# Fitting a nanobody to a molybdopterin synthase sulfur carrier

How does a binder cover exposed aromatic rings while accommodating the hydroxyls, charges and backbone groups around them? That is the problem at this site on the sulfur carrier subunit of bacterial molybdopterin synthase. All structures here are predicted, and each change in binding is a model's estimate, not a measurement.

Target: MKIKVKLYTTLEKYAKGKVLENNTIILHKDTTLQGLSHYLNIPNDNGIVFLVNDSLKDKEFGLHEGDEVKIFSFIAGG

Starting nanobody: QVQLQESGGGLVQAGGSLRLSCAASGTIRSIDLMGWYRQAPGKEREFVAAIDSELEPMYADSVKGRFTISRDNAKNTVYLQMNSLKPEDTAVYYCAVDALTADTGKWGGYWGQGTQVTVSS

This is the structural model for those sequences.
């Protein structure tokens, strides 16, 4: 399963070595947003926002082929 | 150091409009993400909208079509135009930014003190 991921600012460091050219990640089918966050080693943080195809989703949301995911948090900075 | 100055909150009747502003100042080298969160009494703080340095907006589903985020990179200022306001939009609205500061050389998250928005029926 191939998805596009954009990590913002303080989360950008978690993409290193895991994101292919053109911001693509290859995942097992049936991977959730929680599973993606775990794969990227992003700390568990209640302030993290997930957008999938421009819609806000919770961590239980199941990803599909070609989904575009944006991840950010203002709480992890500072 | 980063200081956030929020303005534009207040009392408005349902169906009305308000425009929030938040200006960032201090030892800023760069700002990436700017955004707004809100907190109603007895509820957790929730995401409202954000805009990146390329002016790409992001919205919570509950405000899409009613709220418009914009920013002026020359002034390090983010705006939230809130139209068709409802009583459930009543909350303290917090500005937040991700900034690279000269004094630390690092990216960090910064928050305003909040501005009250009250929507009466």
């Amino acid at each position: 399963m191939k998805i596009k991921v954009k990590l913002y600012t303080t989360l950008e460091k978690y993409a290193k070595g895991k994101v292919l050219e053109n911001n693509t990640i290859i995942l097992h089918k049936d991977t959730t947003l929680q599973g993606l966050s775990h794969y990227l080693n992003i700390p568990n943080d209640n302030g993290i926002v997930f957008l999938v195809n421009d819609s806000l989703k919770d961590k239980e949301f199941g990803l599909h082929e070609g989904d575009e995911v944006k991840i950010f948090s203002f709480i992890a900075g500072g | 150091q980063v200081q956030l100055q929020e303005s534009g909150g207040g009392l408005v009747q349902a169906g009305g409009s308000l425009r929030l502003s938040c200006a960032a100042s201090g030892t800023i080298r760069s700002i990436d993400l700017m955004g707004w969160y809100r907190q109603a009494p007895g509820k957790e703080r929730e995401f409202v909208a954000a805009i990146d340095s390329e002016l790409e907006p992001m919205y919570a589903d509950s405000v899409k079509g009613r709220f418009t985020i914009s920013r002026d990179n020359a002034k390090n200022t983010v705006y939230l135009q809130m139209n068709s306001l409802k009583p459930e939009d009543t909350a303290v609205y917090y500005c937040a930014v991700d900034a690279l500061t000269a004094d630390t050389g690092k990216w960090g998250g910064y928050w305003g003190q909040g501005t009250q928005v009250t929507v009466s029926s």

Numbering is sequential along each chain, not by an antibody scheme. The nanobody initially covers target Tyr8, Val49, Leu51, Phe72 and Phe74, with polar contacts to Thr9, Asp54, Ser55 and Lys70. Each variant mutates the incumbent, the best nanobody so far, and is compared with it.

## Around the target's aromatic rings

Variant 1. Binder Leu33 lies against target Tyr8, Phe72 and Phe74, while Gly108 grazes target Thr10. What do p.Leu33Ile and p.Gly108Asn do?

Result: The variant is level with the incumbent in silico and is not kept. Ile33 meets the same rings, suggesting that either aliphatic shape fits. Asn108 hydrogen-bonds to the backbone of target Gly77, without net benefit.

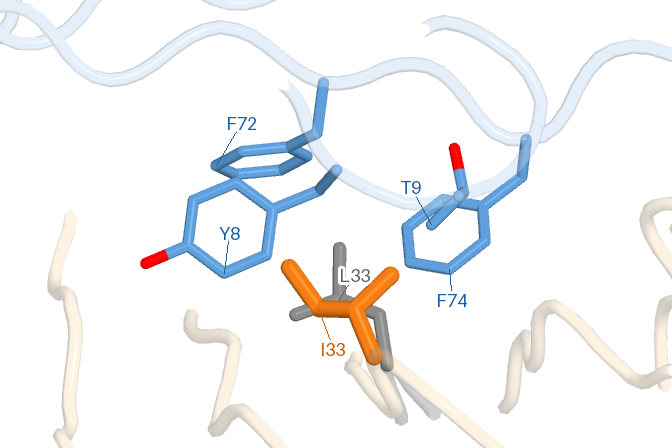
p.Leu33Ile beside target Tyr8, Thr9, Phe72 and Phe74, with the old side chain gray, the new one orange and the target blue. Only one of the repeated predictions is pictured each time, with dashes for its possible hydrogen bonds; the text counts only contacts that most of the models share.

Variant 2. Binder Asp98 hydrogen-bonds to target Thr9 and rests on Thr9 and Phe74. How does p.Asp98Asn fare with p.Gly108Ser, beside target Thr10?

Result: It outperforms in silico and becomes the incumbent. Asn98 keeps the Thr9 bond and Phe74 contact, adding a hydrogen bond to the target's Ser73 backbone. Ser108 only brushes Thr10. An amide can donate hydrogen bonds and may tolerate burial better than a carboxylate, though neither mutation is isolated.

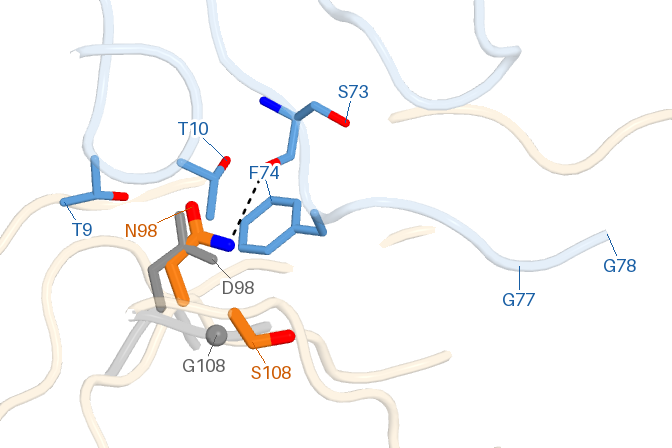
p.Asp98Asn and p.Gly108Ser with target Thr9, Thr10, Ser73, Phe74, Gly77 and Gly78.

Variant 3. Binder Ala96 sits against target Phe74, which Val97 just reaches. What follows from p.Ala96Tyr and p.Val97Phe?

Result: The pair is computed to be unfavorable. Tyr96 contacts target Ser73 and Phe74 and bonds to the Ser73 backbone, while Phe97 finds no lasting partner. Binder Asn98 loses its Ser73 bond, Leu33 leaves target Phe74, and Met58 leaves target Phe72. The added bulk may displace these neighbors.

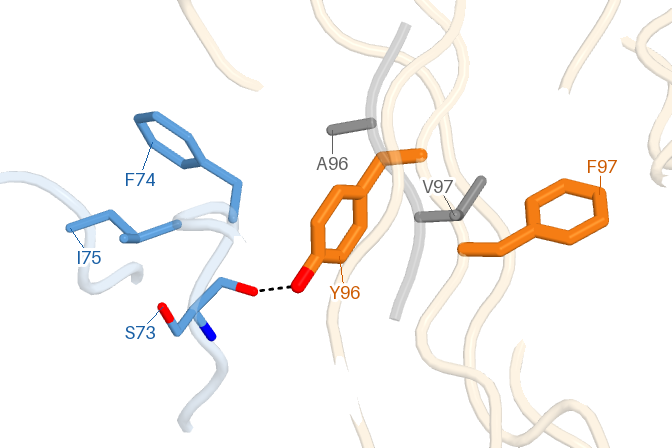
p.Ala96Tyr and p.Val97Phe with target Ser73, Phe74 and Ile75.

## CDR1, CDR2 and their CDR3 neighbors

Variant 4. Binder Gly35 skims target Phe74, and Asp52 lightly touches target Lys6 and Tyr8. What is the effect of p.Gly35Asn and p.Asp52Val?

Result: The variant underperforms heavily in silico, with no reliable binding arrangement. Crowding at 35 or losing the negative charge near target Lys6 could be responsible.

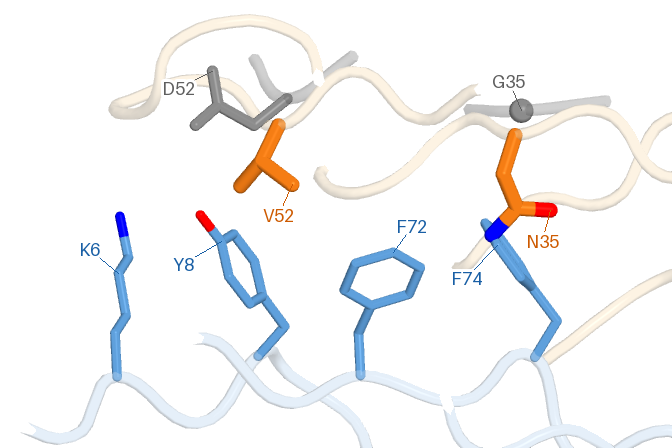
p.Asp52Val and p.Gly35Asn laid onto the earlier pose, with target Lys6, Tyr8, Phe72 and Phe74.

Variant 5. Binder Met58 spans target Tyr8, Leu51 and Phe72, Asn98 bonds to target Thr9 and Ser73, and Trp107 leans on Thr9. How do p.Met58Phe, p.Asn98Val and p.Trp107Tyr compare?

Result: Together they underperform in silico. Phe58 loses target Tyr8, Val98 touches target Thr10 and Phe74 but cannot replace the amide's bonds, and Tyr107 stays on Thr9. Binder Asp32 gains a bond to target Thr9, but Asp61 loses one to target Ser55, and Glu56 approaches the like-charged target Asp54. Several losses may contribute.

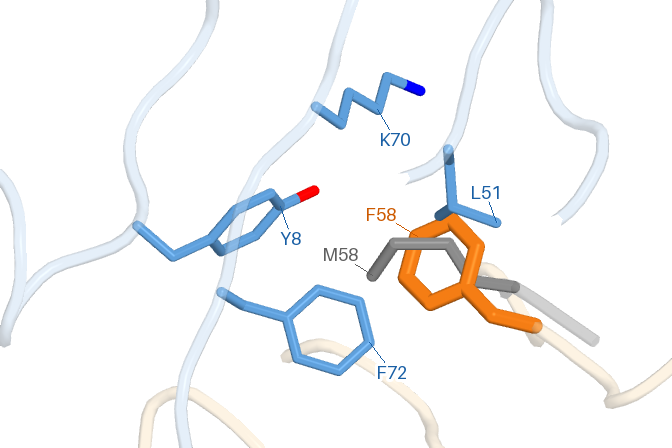
p.Met58Phe with target Tyr8, Leu51, Lys70 and Phe72.

Variant 6. Binder Asp32 and Trp107 both contact target Thr9, and Asp52 borders target Lys6 and Tyr8. What happens with p.Asp32Arg, p.Asp52Phe and p.Trp107Phe?

Result: The combination is computed to be strongly unfavorable, and its placement is uncertain. Arginine might have complemented nearby target Glu12, but no such benefit emerges. As in variant 4, a hydrophobic residue replaces Asp52, making it a suspect.

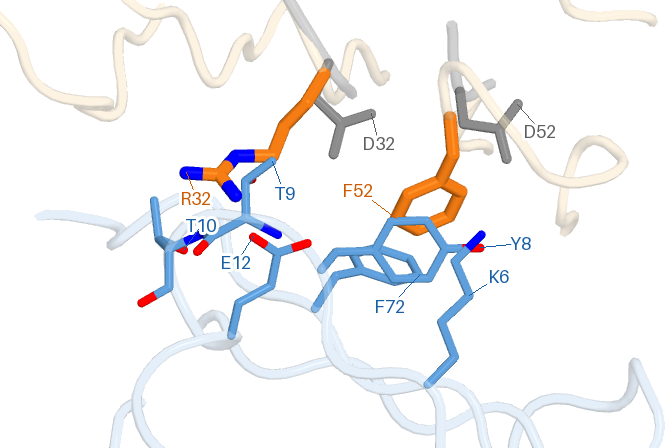
p.Asp52Phe and p.Asp32Arg laid onto the earlier pose, with target Lys6, Tyr8, Thr9, Thr10, Glu12 and Phe72.

Variant 7. Binder Gly35 and Asn98 both adjoin target Phe74, with Asn98 bonding to target Thr9 and Ser73. What comes of p.Gly35Ser and p.Asn98Ala?

Result: This variant underperforms in silico and cannot be confidently positioned. Alanine lacks the amide's bonding groups, and even serine may crowd position 35.

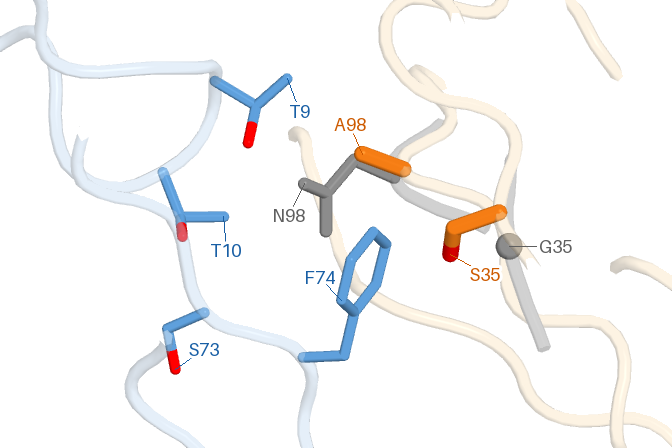
p.Asn98Ala and p.Gly35Ser with target Thr9, Thr10, Ser73 and Phe74.

## The hydrophobic center and its CDR2 flank

Variant 8. Binder Ala96 offers target Phe74 a methyl group. What does p.Ala96Val do alone?

Result: The mutation is computed to be favorable and enters the incumbent. Val96 still contacts Phe74, plausibly filling space that alanine leaves without the bulk of tyrosine. Binder Asp32 takes over from Asn98 in hydrogen-bonding to target Thr9, reaching its backbone too, and Met58 gains contact with target Lys70.

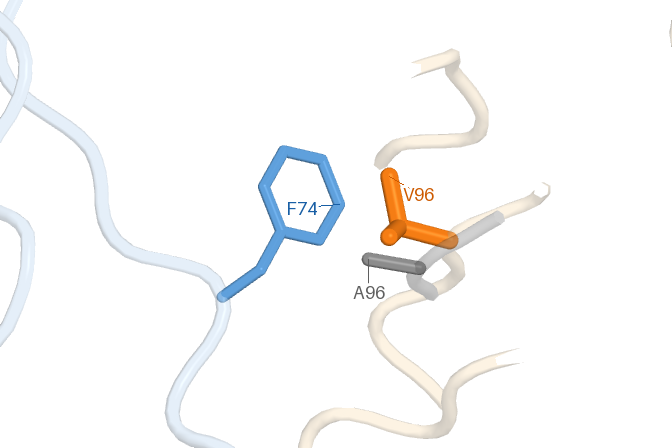
p.Ala96Val beside target Phe74.

Variant 9. Binder Met58 now touches target Tyr8, Leu51, Lys70 and Phe72. How does p.Met58Gln fare?

Result: Glutamine underperforms in silico, retaining only Leu51. Binder Asp52 and Asp61 lose bonds to target Tyr8 and Ser55 respectively, although Ser108 gains one to the target's Gly77 backbone. Considering Phe58 as well, this patch seems to suit a side chain that is both flexible and nonpolar.

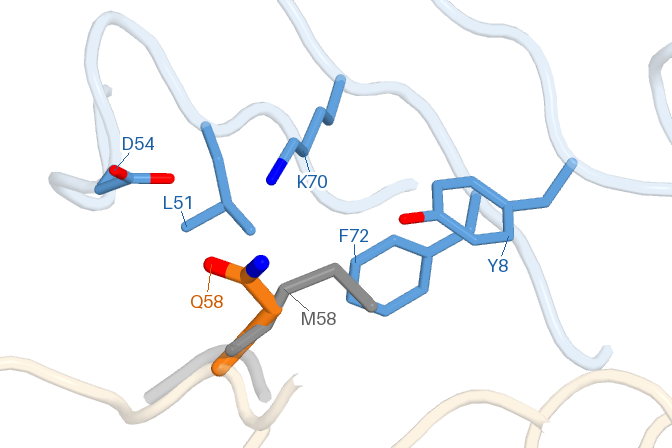
p.Met58Gln with target Tyr8, Leu51, Asp54, Lys70 and Phe72.

Variant 10. Binder Leu55 has no persistent target contact. What does p.Leu55Glu change?

Result: It is computed to be neutral and is not kept. Glu55 also stays clear of the target, which probably explains the tie, though binder Asp32 loses its bond to the target's Thr9 backbone.

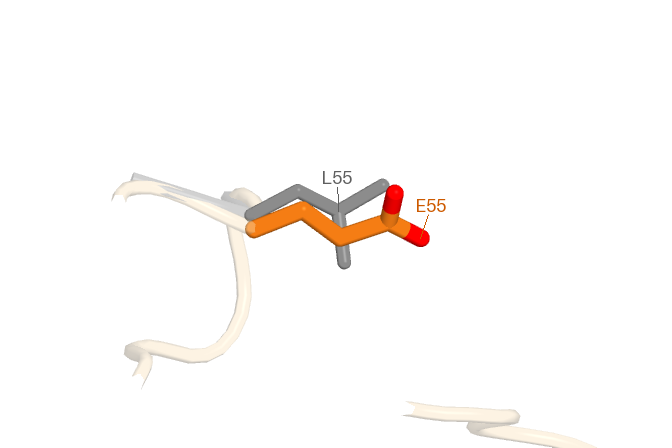
p.Leu55Glu, with no target residue close enough to draw.

## The Thr9 edge and surrounding loops

Variant 11. Binder Asp32 rests on target Thr9 and bonds to its side chain and backbone, while Lys106 has no steady partner. What do p.Asp32Pro and p.Lys106Glu produce?

Result: The pair is computed to be highly unfavorable. Pro32 touches Thr9 without hydrogen bonds, and Glu106 remains unengaged. Binder Asn98 regains its Thr9 bond, while Asp52 loses its hold on target Tyr8. These contacts alone do not explain so large a drop.

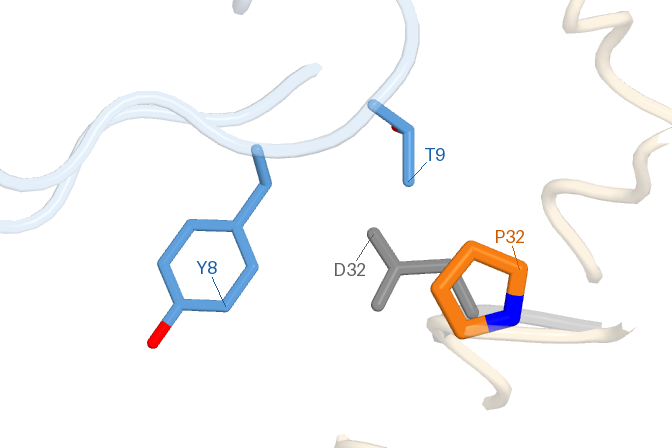
p.Asp32Pro with target Tyr8 and Thr9.

Variant 12. Binder Asp32 and Trp107 engage target Thr9, whereas Leu55 stands clear. What about p.Asp32Pro with p.Leu55Glu and p.Trp107Thr?

Result: The trio outperforms in silico, and all three join the incumbent. Pro32 rests on Thr9, Thr107 grazes target Thr9 and Thr10, and Glu55 stays free. Binder Asn98 again bonds to Thr9, Asp61 settles against target Ser55, and Asp52 loses its bond to target Tyr8.

Pro32 appears in both this variant and variant 11, so its companions evidently matter. Removing the bulky tryptophan may help here, or reversing the charge at 106 may hurt there, but neither is isolated.

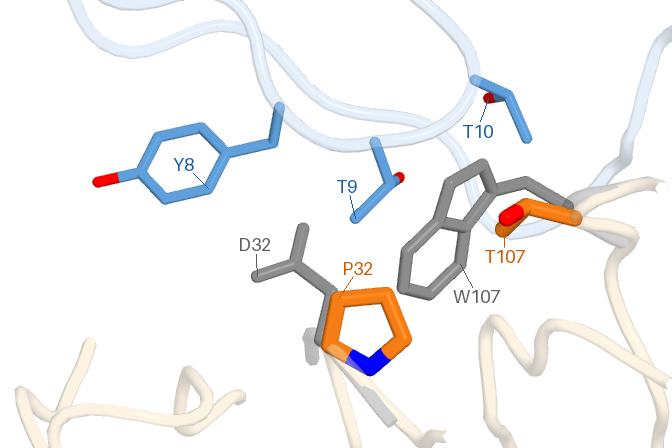
p.Asp32Pro and p.Trp107Thr with target Tyr8, Thr9 and Thr10.

Variant 13. Binder Gly35 and Gly109 lightly touch target Phe74, and Gly109 also reaches target Ala76. What follows from p.Gly35Arg and p.Gly109Leu?

Result: The variant underperforms by a wide margin in silico, without a dependable pose. Every replacement of Gly35 has accompanied such uncertainty, suggesting little room beside Phe74, although another mutation is always present.

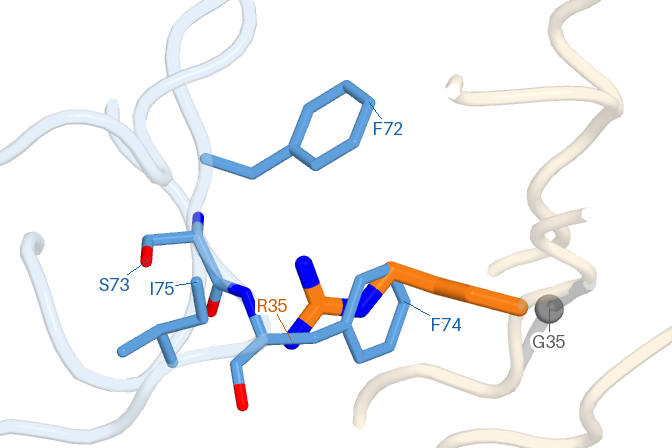
p.Gly35Arg laid onto the earlier pose, with target Phe72, Ser73, Phe74 and Ile75.

## CDR1 and CDR3, at the periphery and the center

Variant 14. Binder Thr101 makes no sustained target contact. What is the effect of p.Thr101Asp?

Result: It ties with the incumbent in silico and is set aside. Asp101 likewise finds no partner, so its charge probably faces solvent.

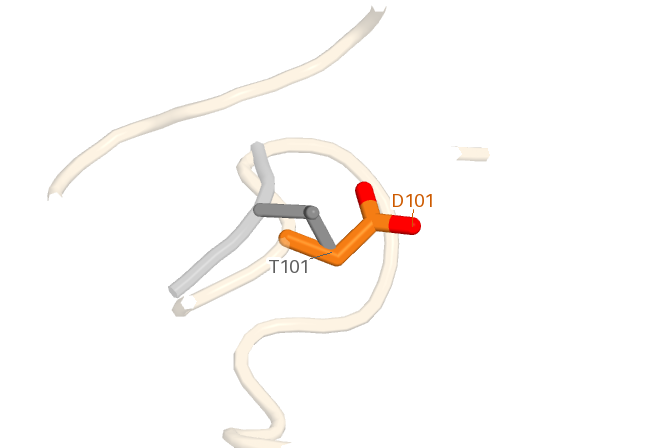
p.Thr101Asp, with no target residue within drawing range.

Variant 15. Binder Arg29, like Thr101, has no steady target partner. How do p.Arg29Leu and p.Thr101Asp fare together?

Result: The pair is computed to make little difference, so the incumbent stays. Neither new residue engages the target, suggesting that both lie outside the interface.

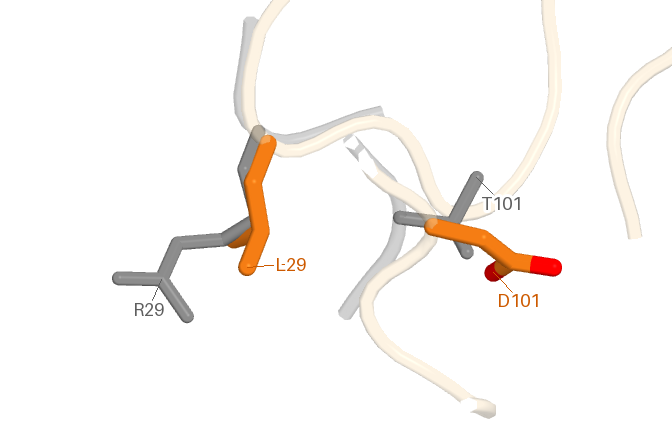
p.Arg29Leu and p.Thr101Asp, with no target residue near enough to show.

Variant 16. Binder Pro32 contacts target Thr9, Val96 contacts target Phe74, and Asn98 touches both while bonding to target Thr9 and Ser73. What do p.Pro32Thr, p.Val96Ala and p.Asn98Gly do?

Result: They are computed to be very unfavorable, and the nanobody shifts position. Ala96 still meets target Phe74, but Gly98 only skims it and Thr32 merely brushes target Phe72. Binder Ala50 loses both rings, and Asp61 no longer rests on target Ser55. Shrinking 96 and 98 together plausibly removes the support around Phe74.

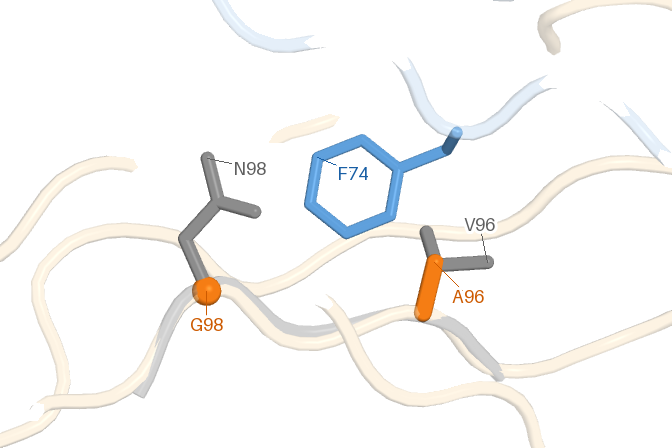
p.Asn98Gly and p.Val96Ala beside target Phe74, with the old binder laid onto the new pose.

## What this target wants from a binder

The best design is variant 12, carrying p.Asp32Pro, p.Leu55Glu, p.Ala96Val, p.Asp98Asn, p.Trp107Thr and p.Gly108Ser. It far outperforms the start in silico, and its predicted interface is moderately confident.

Final nanobody: QVQLQESGGGLVQAGGSLRLSCAASGTIRSIPLMGWYRQAPGKEREFVAAIDSEEEPMYADSVKGRFTISRDNAKNTVYLQMNSLKPEDTAVYYCVVNALTADTGKTSGYWGQGTQVTVSS

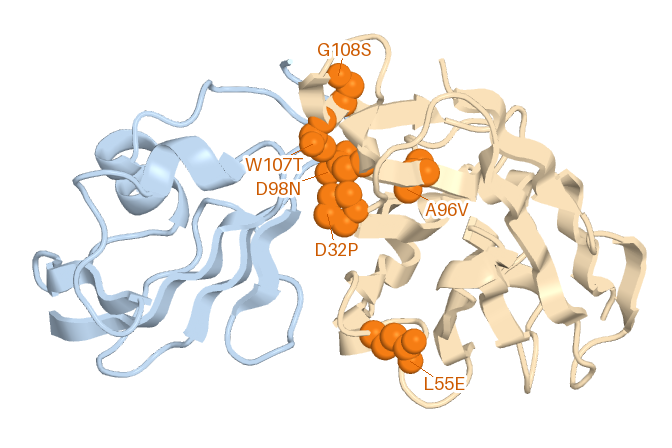
The final complex, with the target pale blue, the binder pale orange and side chains differing from the start as orange spheres.

The predictions favor a closely fitted nonpolar cover for target Tyr8, Phe72 and Phe74. The clearest evidence supports binder Val96 against Phe74 and flexible Met58 across target Tyr8, Leu51, Lys70 and Phe72. Leucine or isoleucine at binder 33, together with Tyr37, Phe47, Ala50 and Trp111, completes the cover.

At the rim, they favor binder Asn98 bonding to target Thr9 and the Ser73 backbone, and Asp52 forming a salt bridge with target Lys6. Binder Asp61 and Lys64, never mutated, hydrogen-bond to the target's Asp54–Leu56 loop. Binder Pro32 suits the Thr9 edge in only one of its two combinations, while positions 29, 55 and 101 appear tolerant.

The predictions disfavor glutamine at binder 58. On the weaker evidence of combined mutations, they also argue against any side chain at 35, hydrophobic replacements for Asp52, added aromatic bulk at 58, 96 and 97, and removing the polar group at 98.